# Nanobody variants against the lasso peptide biosynthesis PqqD family chaperone

Target, the lasso peptide biosynthesis PqqD family chaperone from Actinomycetes: MTAFTVRDGISRVGTEYGDVILDETNGRYWHVNPTAALVLDTVEHGGDGEKAAERLVSRFGIDHGTARTDAEKILSRLVELGVLK

Starting nanobody, numbered sequentially along the chain: EVQLLESGGGEVQPGGSLRLSCAASGFTFSYDEMSWYRQAPGKQREWVSVILSWRETLYAESVKGRFTISRDNAKNTLYLQMSSLRAEDTAVYYCAKTDKRDGVVSIDYWGQGTLVTVKP

Folding the sequences together gives this model.
Amino acid sequence: MTAFTVRDGISRVGTEYGDVILDETNGRYWHVNPTAALVLDTVEHGGDGEKAAERLVSRFGIDHGTARTDAEKILSRLVELGVLK
Amino acid sequence: EVQLLESGGGEVQPGGSLRLSCAASGFTFSYDEMSWYRQAPGKQREWVSVILSWRETLYAESVKGRFTISRDNAKNTLYLQMSSLRAEDTAVYYCAKTDKRDGVVSIDYWGQGTLVTVKP
């Protein structure tokens, strides 16, 4: 899965502890940590998993292999939660 | 053992107001994330509002500007002030103690619910 889009009814709100995702369609909410927030932001602006990994390297100073693995896991989790499609 | 007891439901006319209370026991929720959910007949239970550990509050769009969540930590009591009530707000309202695990919100405990009926 190389392309992702945010599902309808999903919104993101910044809080002091990071972002919260609101799912108006299913009446739920979730917390996102900073790395997940960056991955989601990348997809919201048309990027893919490789772009998300590049941003993780740049923002957090981790190696590209780790960043790619983290981005893939985060994307898969967001699909499981119904945030991405 | 954690127990949550909702009260304050009842019948109200459209445009009216009600204040729901949730008395908590078995824990002190100074830092606990607490929320309100509701379930209308034949519908899924849906999130209404949450008060985060830093007192930030979030609301479902359908109630934003009409409902206010608050808490009194000294009394271990969570509140939902409802105003400008509409027929679609008719539901059983539940207080919930939430847990955060790997970013996913999980509900540990529910109250028994209190019925709010907004007359047509």

All structures and binding outcomes described here were computed, not measured.

## 1. W54F/K100N

The W54F/K100N mutant was predicted to bind more weakly than the starting design, which remained the incumbent. W54 in CDR2 had rested against target Y17, and K100 in CDR3 against target H31. Both replacements were smaller and may have weakened this packing, but no reliable complex was obtained.

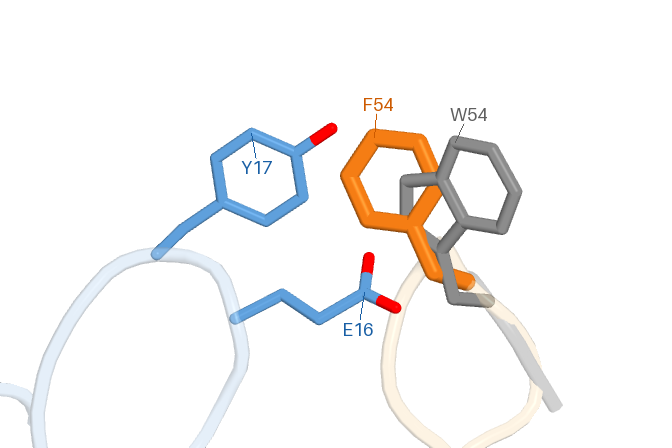
W54F beside target E16 and Y17, with the old side chain gray, the new one orange and target residues blue. Only one of the repeated predictions is pictured each time, with dashes for its possible hydrogen bonds; the text follows the consensus of the predictions, so the two can differ.

## 2. D99E

D99E raised the predicted affinity and was carried forward. In CDR3, D99 had lacked a stable partner, whereas E99 formed a salt bridge with R77 on a target helix, probably because the extra methylene brought the carboxylate within reach. Elsewhere, binder W54 gained a hydrogen bond to target E16 and binder L52 met target H31, although other contacts lapsed, including that of binder K100.

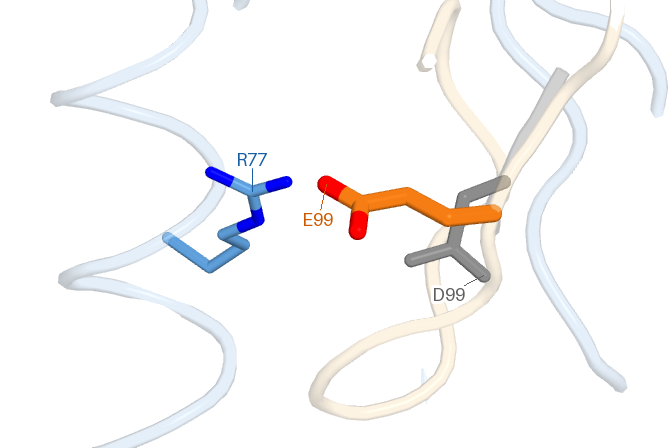
D99E with target R77, the old binder superimposed on the new pose.

## 3. V50N/V105L

With V50N/V105L, the modelled interface deteriorated sharply. V50 in CDR2 had packed against target Y29, while V105 in CDR3 had met target H31 through packing and a backbone hydrogen bond. The mutant could not be placed reliably. A polar amide at a hydrophobic contact or a bulkier side chain beside the target strand could have been responsible.

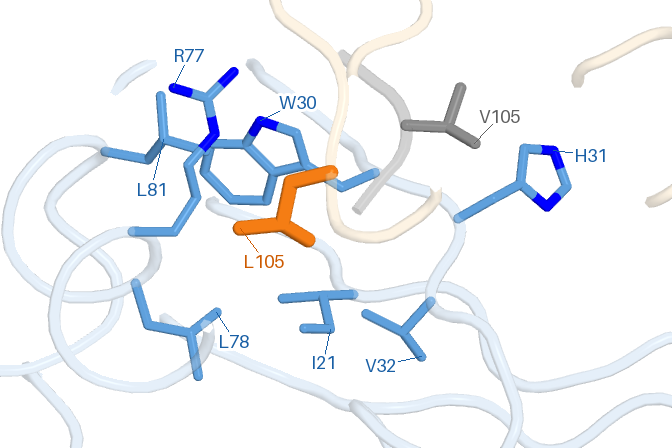
V105L among target residues including W30, H31 and V32.

## 4. R55G

The R55G mutant was predicted to bind more tightly and became the incumbent. Neither arginine nor glycine at this CDR2 position touched the target consistently, so the contacts did not explain the gain. Glycine may have eased the loop conformation next to binder W54.

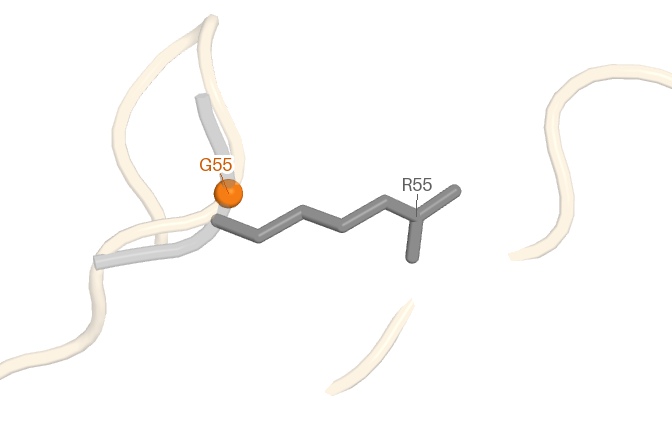
R55G, with no target residue near enough to be drawn.

## 5. S35R

Predicted affinity was far lower after S35R. The small CDR1 serine had sat against Y29 on a target strand, and arginine gave no dependable binding mode, suggesting too little room for a long, charged side chain.

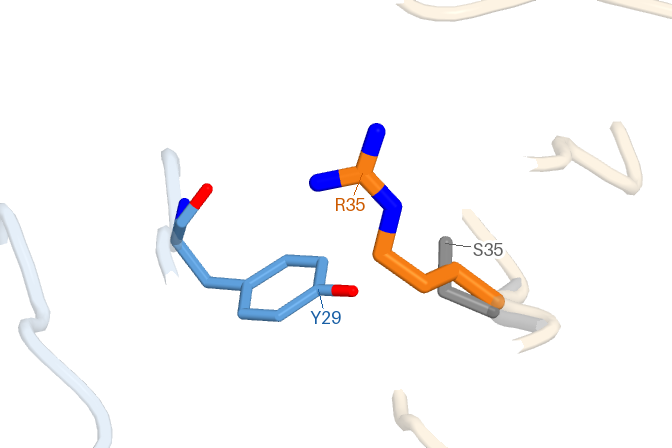
S35R near target Y29, superimposed on the earlier design's pose.

## 6. E33D/E99G

E33D/E99G was predicted to bind much worse. E33 in CDR1 had hydrogen-bonded to target Y29 and H31, and binder E99 had paired with target R77. Shortening one acid and removing the other plausibly disrupted both polar anchors, although the mutant's placement was too uncertain to show this.

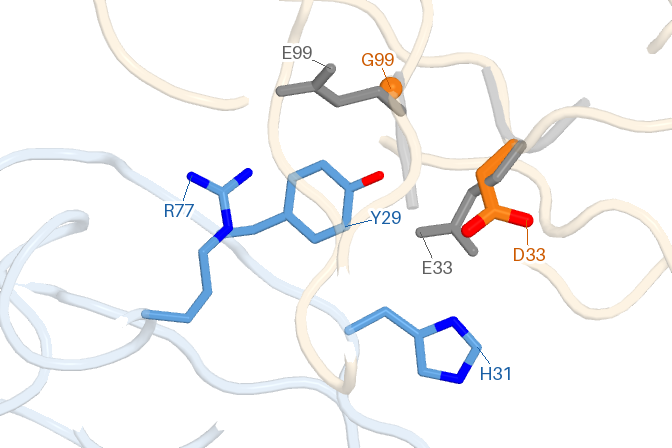
E33D/E99G with target Y29, H31 and R77, overlaid on the earlier design's pose.

## 7. E99L/D102N

The CDR3 pair E99L/D102N greatly lowered predicted affinity. E99 had supplied the salt bridge to target R77, and D102 had lain against target K73 and R77. Neither replacement held a stable contact. This was consistent with the basic helix face preferring acidic partners, but the share of each substitution was unresolved.

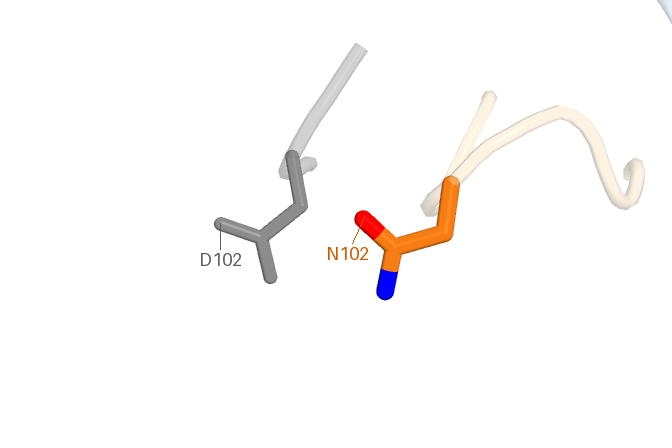
D102N, with the old binder overlaid on the new pose and no target residue close enough to draw.

## 8. W54F

Alone, W54F was predicted to bind far more weakly than the incumbent. The tryptophan had packed against target E16, Y17 and H31 and hydrogen-bonded to E16, whereas the mutant yielded no credible complex. Phenylalanine has a smaller ring surface and lacks the indole NH, which probably explained the loss and may also have mattered in mutant 1.

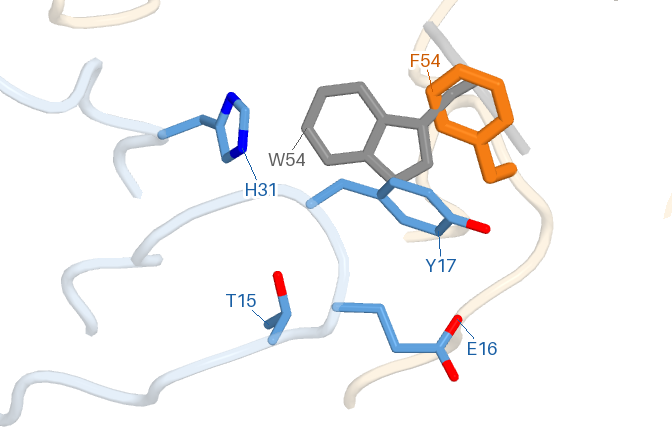
W54F with target T15, E16, Y17 and H31.

## 9. E99D/D102W

The modelled interface deteriorated markedly with E99D/D102W. Returning binder position 99 to aspartate removed the salt bridge to target R77. Binder W102 made a backbone hydrogen bond to target H31 and spread over a largely hydrophobic target patch including V32, I74, L78 and L81. However, the nanobody shifted, and its framework Y37 lost contact with target Y29. The new packing apparently did not offset these changes.

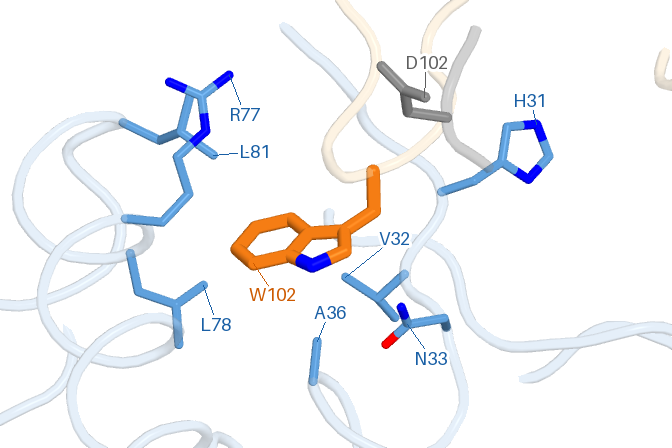
D102W with target residues including H31, V32, R77 and L81, the old binder superimposed on the new pose.

## 10. E33D/L58I

E33D/L58I had much lower predicted affinity, and its binding mode was undefined. Aspartate may have been too short to keep the hydrogen bonds from binder E33 to target Y29 and H31. Alternatively, β-branched isoleucine may have fitted poorly where CDR2 L58 had covered target V13 and V20. As in mutant 6, the effect of E33D was not isolated.

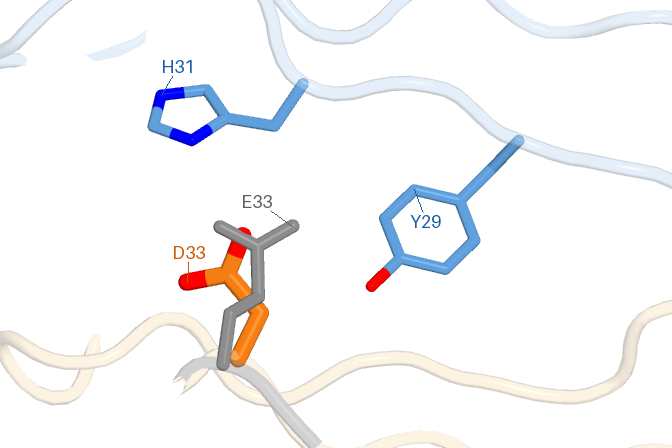
E33D beside target Y29 and H31.

## 11. V104I/I107T

V104I/I107T was predicted to bind better, and both CDR3 substitutions were retained. I104 kept the valine's contacts with target W30, V32, R77 and L78, but not L81. Binder position 107 only grazed target Y29 before and after. Packing on that tyrosine was redistributed, with binder T98 joining and binder E33 and Y37 withdrawing. These contacts offered no clear reason for the gain.

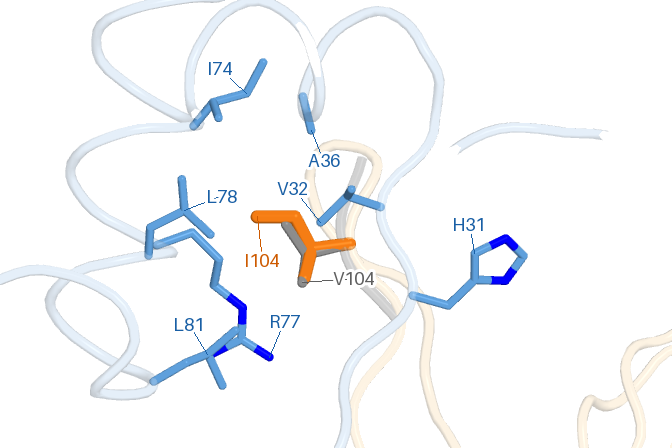
V104I among target residues including V32, R77, L78 and L81.

## 12. S35Y

The S35Y mutant was predicted to bind far worse. Replacing the serine that touched target Y29 again left no trustworthy complex. Because an aromatic and a charged residue both fared badly here, bulk was the likely common cause.

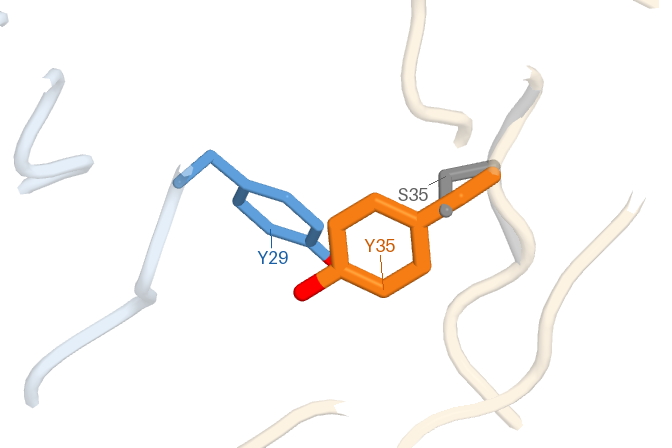
S35Y near target Y29, overlaid on the earlier design's pose.

## 13. I104L

I104L lowered predicted affinity substantially. Leucine still touched target W30 and R77 and reached L81, but lost target V32 and L78. Contacts also rearranged elsewhere, with binder L52 leaving target H31. Since valine and isoleucine had both engaged target V32 and L78, this patch appeared to favor a β-branched shape over hydrophobicity alone.

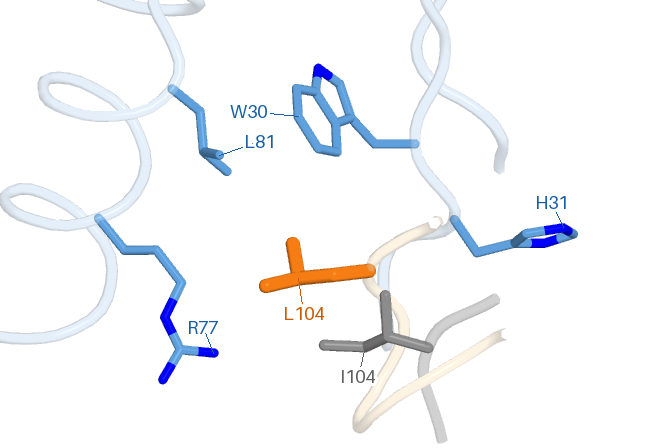
I104L with target W30, H31, R77 and L81, the old binder overlaid on the new pose.

## 14. V105I/T107I

V105I/T107I was predicted to bind much more weakly, with no reliable placement on the target. An added methyl group at binder position 105 may have disturbed its backbone pairing with target H31. The reversion at binder position 107, which had only brushed target Y29, may instead have undone a benefit of threonine.

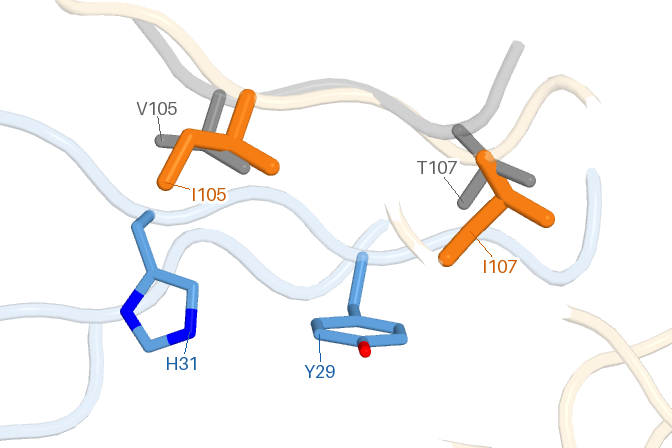
V105I/T107I with target Y29 and H31.

## 15. T98S/I104V

The modelled interface improved with T98S/I104V, and this mutant became the incumbent. The restored valine regained target L81 while keeping W30, V32, R77 and L78. In the same loop, S98 made lighter contact with target Y29 than threonine had, and binder D102 settled against target R77. Slightly smaller side chains may have let CDR3 seat better, but neither substitution could be credited alone.

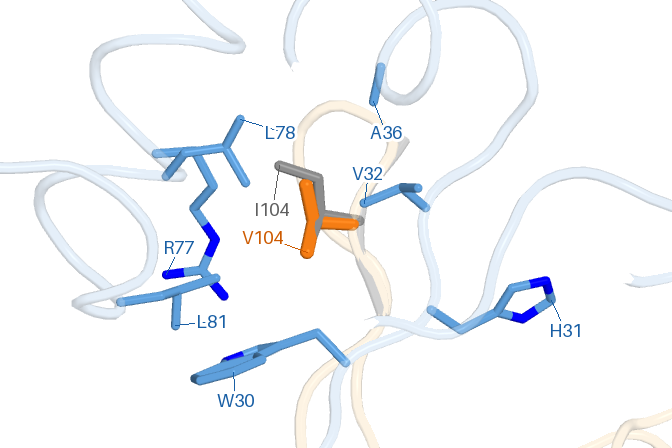
I104V among target residues including W30, V32, L78 and L81.

## 16. V50I/S106N

Predicted affinity fell steeply with V50I/S106N. Binder V50 had contacted target Y29, while CDR3 S106 had hydrogen-bonded to target R77 and rested on L81. Both substitutions added volume at existing contacts, so crowding was plausible, although no dependable structure was available to confirm it.

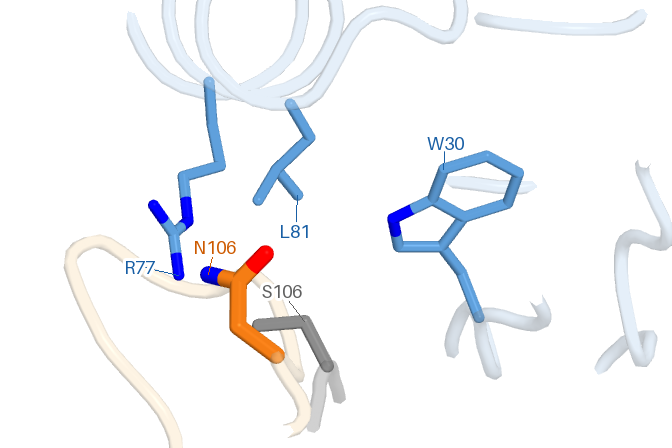
S106N with target W30, R77 and L81, superimposed on the earlier design's pose.

## 17. L52Q/V105Y

L52Q/V105Y was predicted to bind much worse. In CDR2, glutamine traded the leucine's packing against target T15 and H31 for a hydrogen bond to target Y29. Binder Y105 preserved the valine's contacts with target H31, but binder E33 stopped packing on that histidine and binder E99 lost its salt bridge. The new polar bond seemed a poor exchange for these losses.

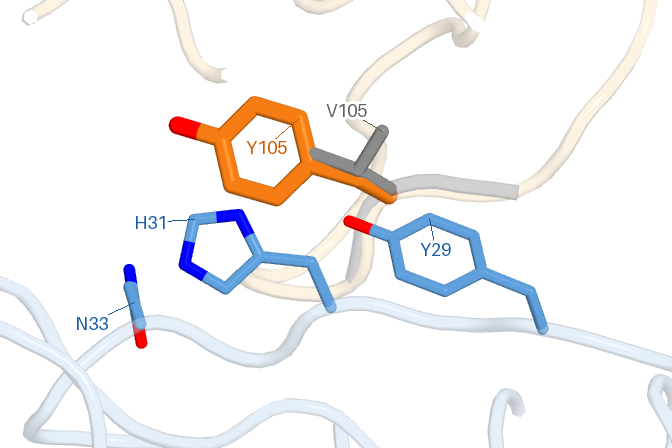
V105Y beside target Y29, H31 and N33.

## 18. L58G/G103P

With L58G/G103P, the modelled interface deteriorated severely, leaving no well-defined complex. Glycine removed the side chain that had covered target V13 and V20. G103 in CDR3 had formed a backbone hydrogen bond with target N33, which proline, being rigid and lacking an amide hydrogen, could have disrupted. Either change might have sufficed.

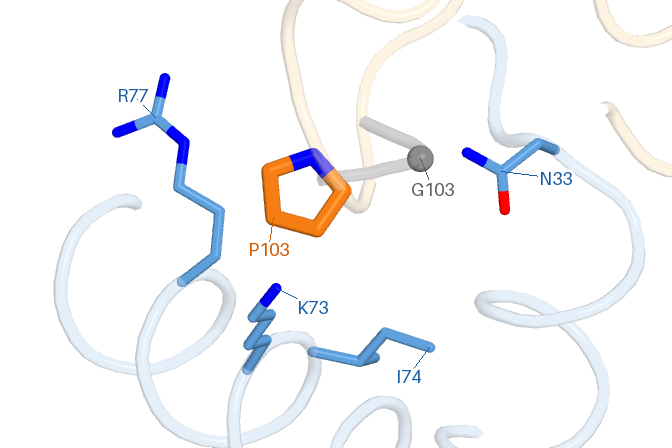
G103P with target N33, K73, I74 and R77.

## Best design and the preferences of the target

Mutant 15 ranked highest overall. It carried R55G/T98S/D99E/I107T relative to the starting nanobody and was predicted to bind far more tightly.

Final sequence: EVQLLESGGGEVQPGGSLRLSCAASGFTFSYDEMSWYRQAPGKQREWVSVILSWGETLYAESVKGRFTISRDNAKNTLYLQMSSLRAEDTAVYYCAKSEKRDGVVSTDYWGQGTLVTVKP

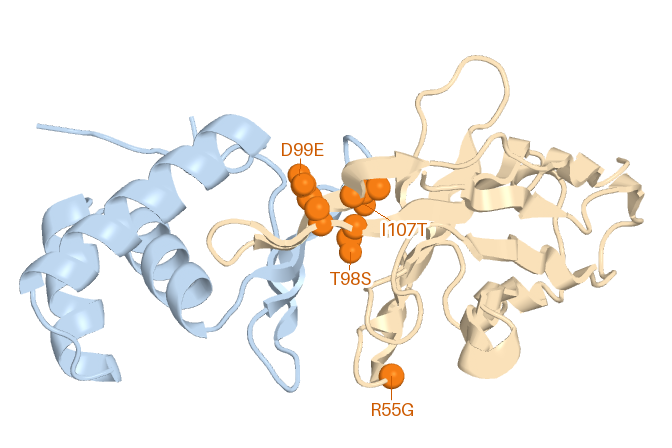
The final complex, with the target pale blue, the binder pale orange and side chains that differ from the start as orange spheres.

The predictions favored a CDR3 whose backbone, at G103 and V105, paired with target N33 and H31, with a β-branched hydrophobic residue at binder position 104 against target W30, V32 and L78. Target R77 was best served by glutamate at binder position 99, supported by a hydrogen bond from binder S106.

Around target Y29 and H31, the favored designs kept hydrogen bonds from binder E33 and hydrophobic packing from binder W47, V50 and L52. They also kept binder W54 against target E16 and Y17, and binder L58 over target V13 and V20.

In the binder, the predictions argued most directly against bulk at position 35, phenylalanine at 54 and leucine at 104. Less certainly, because the evidence came from paired substitutions, they disfavored shortening E33, neutralizing the CDR3 acids, placing proline at 103, and enlarging V50, V105 or S106.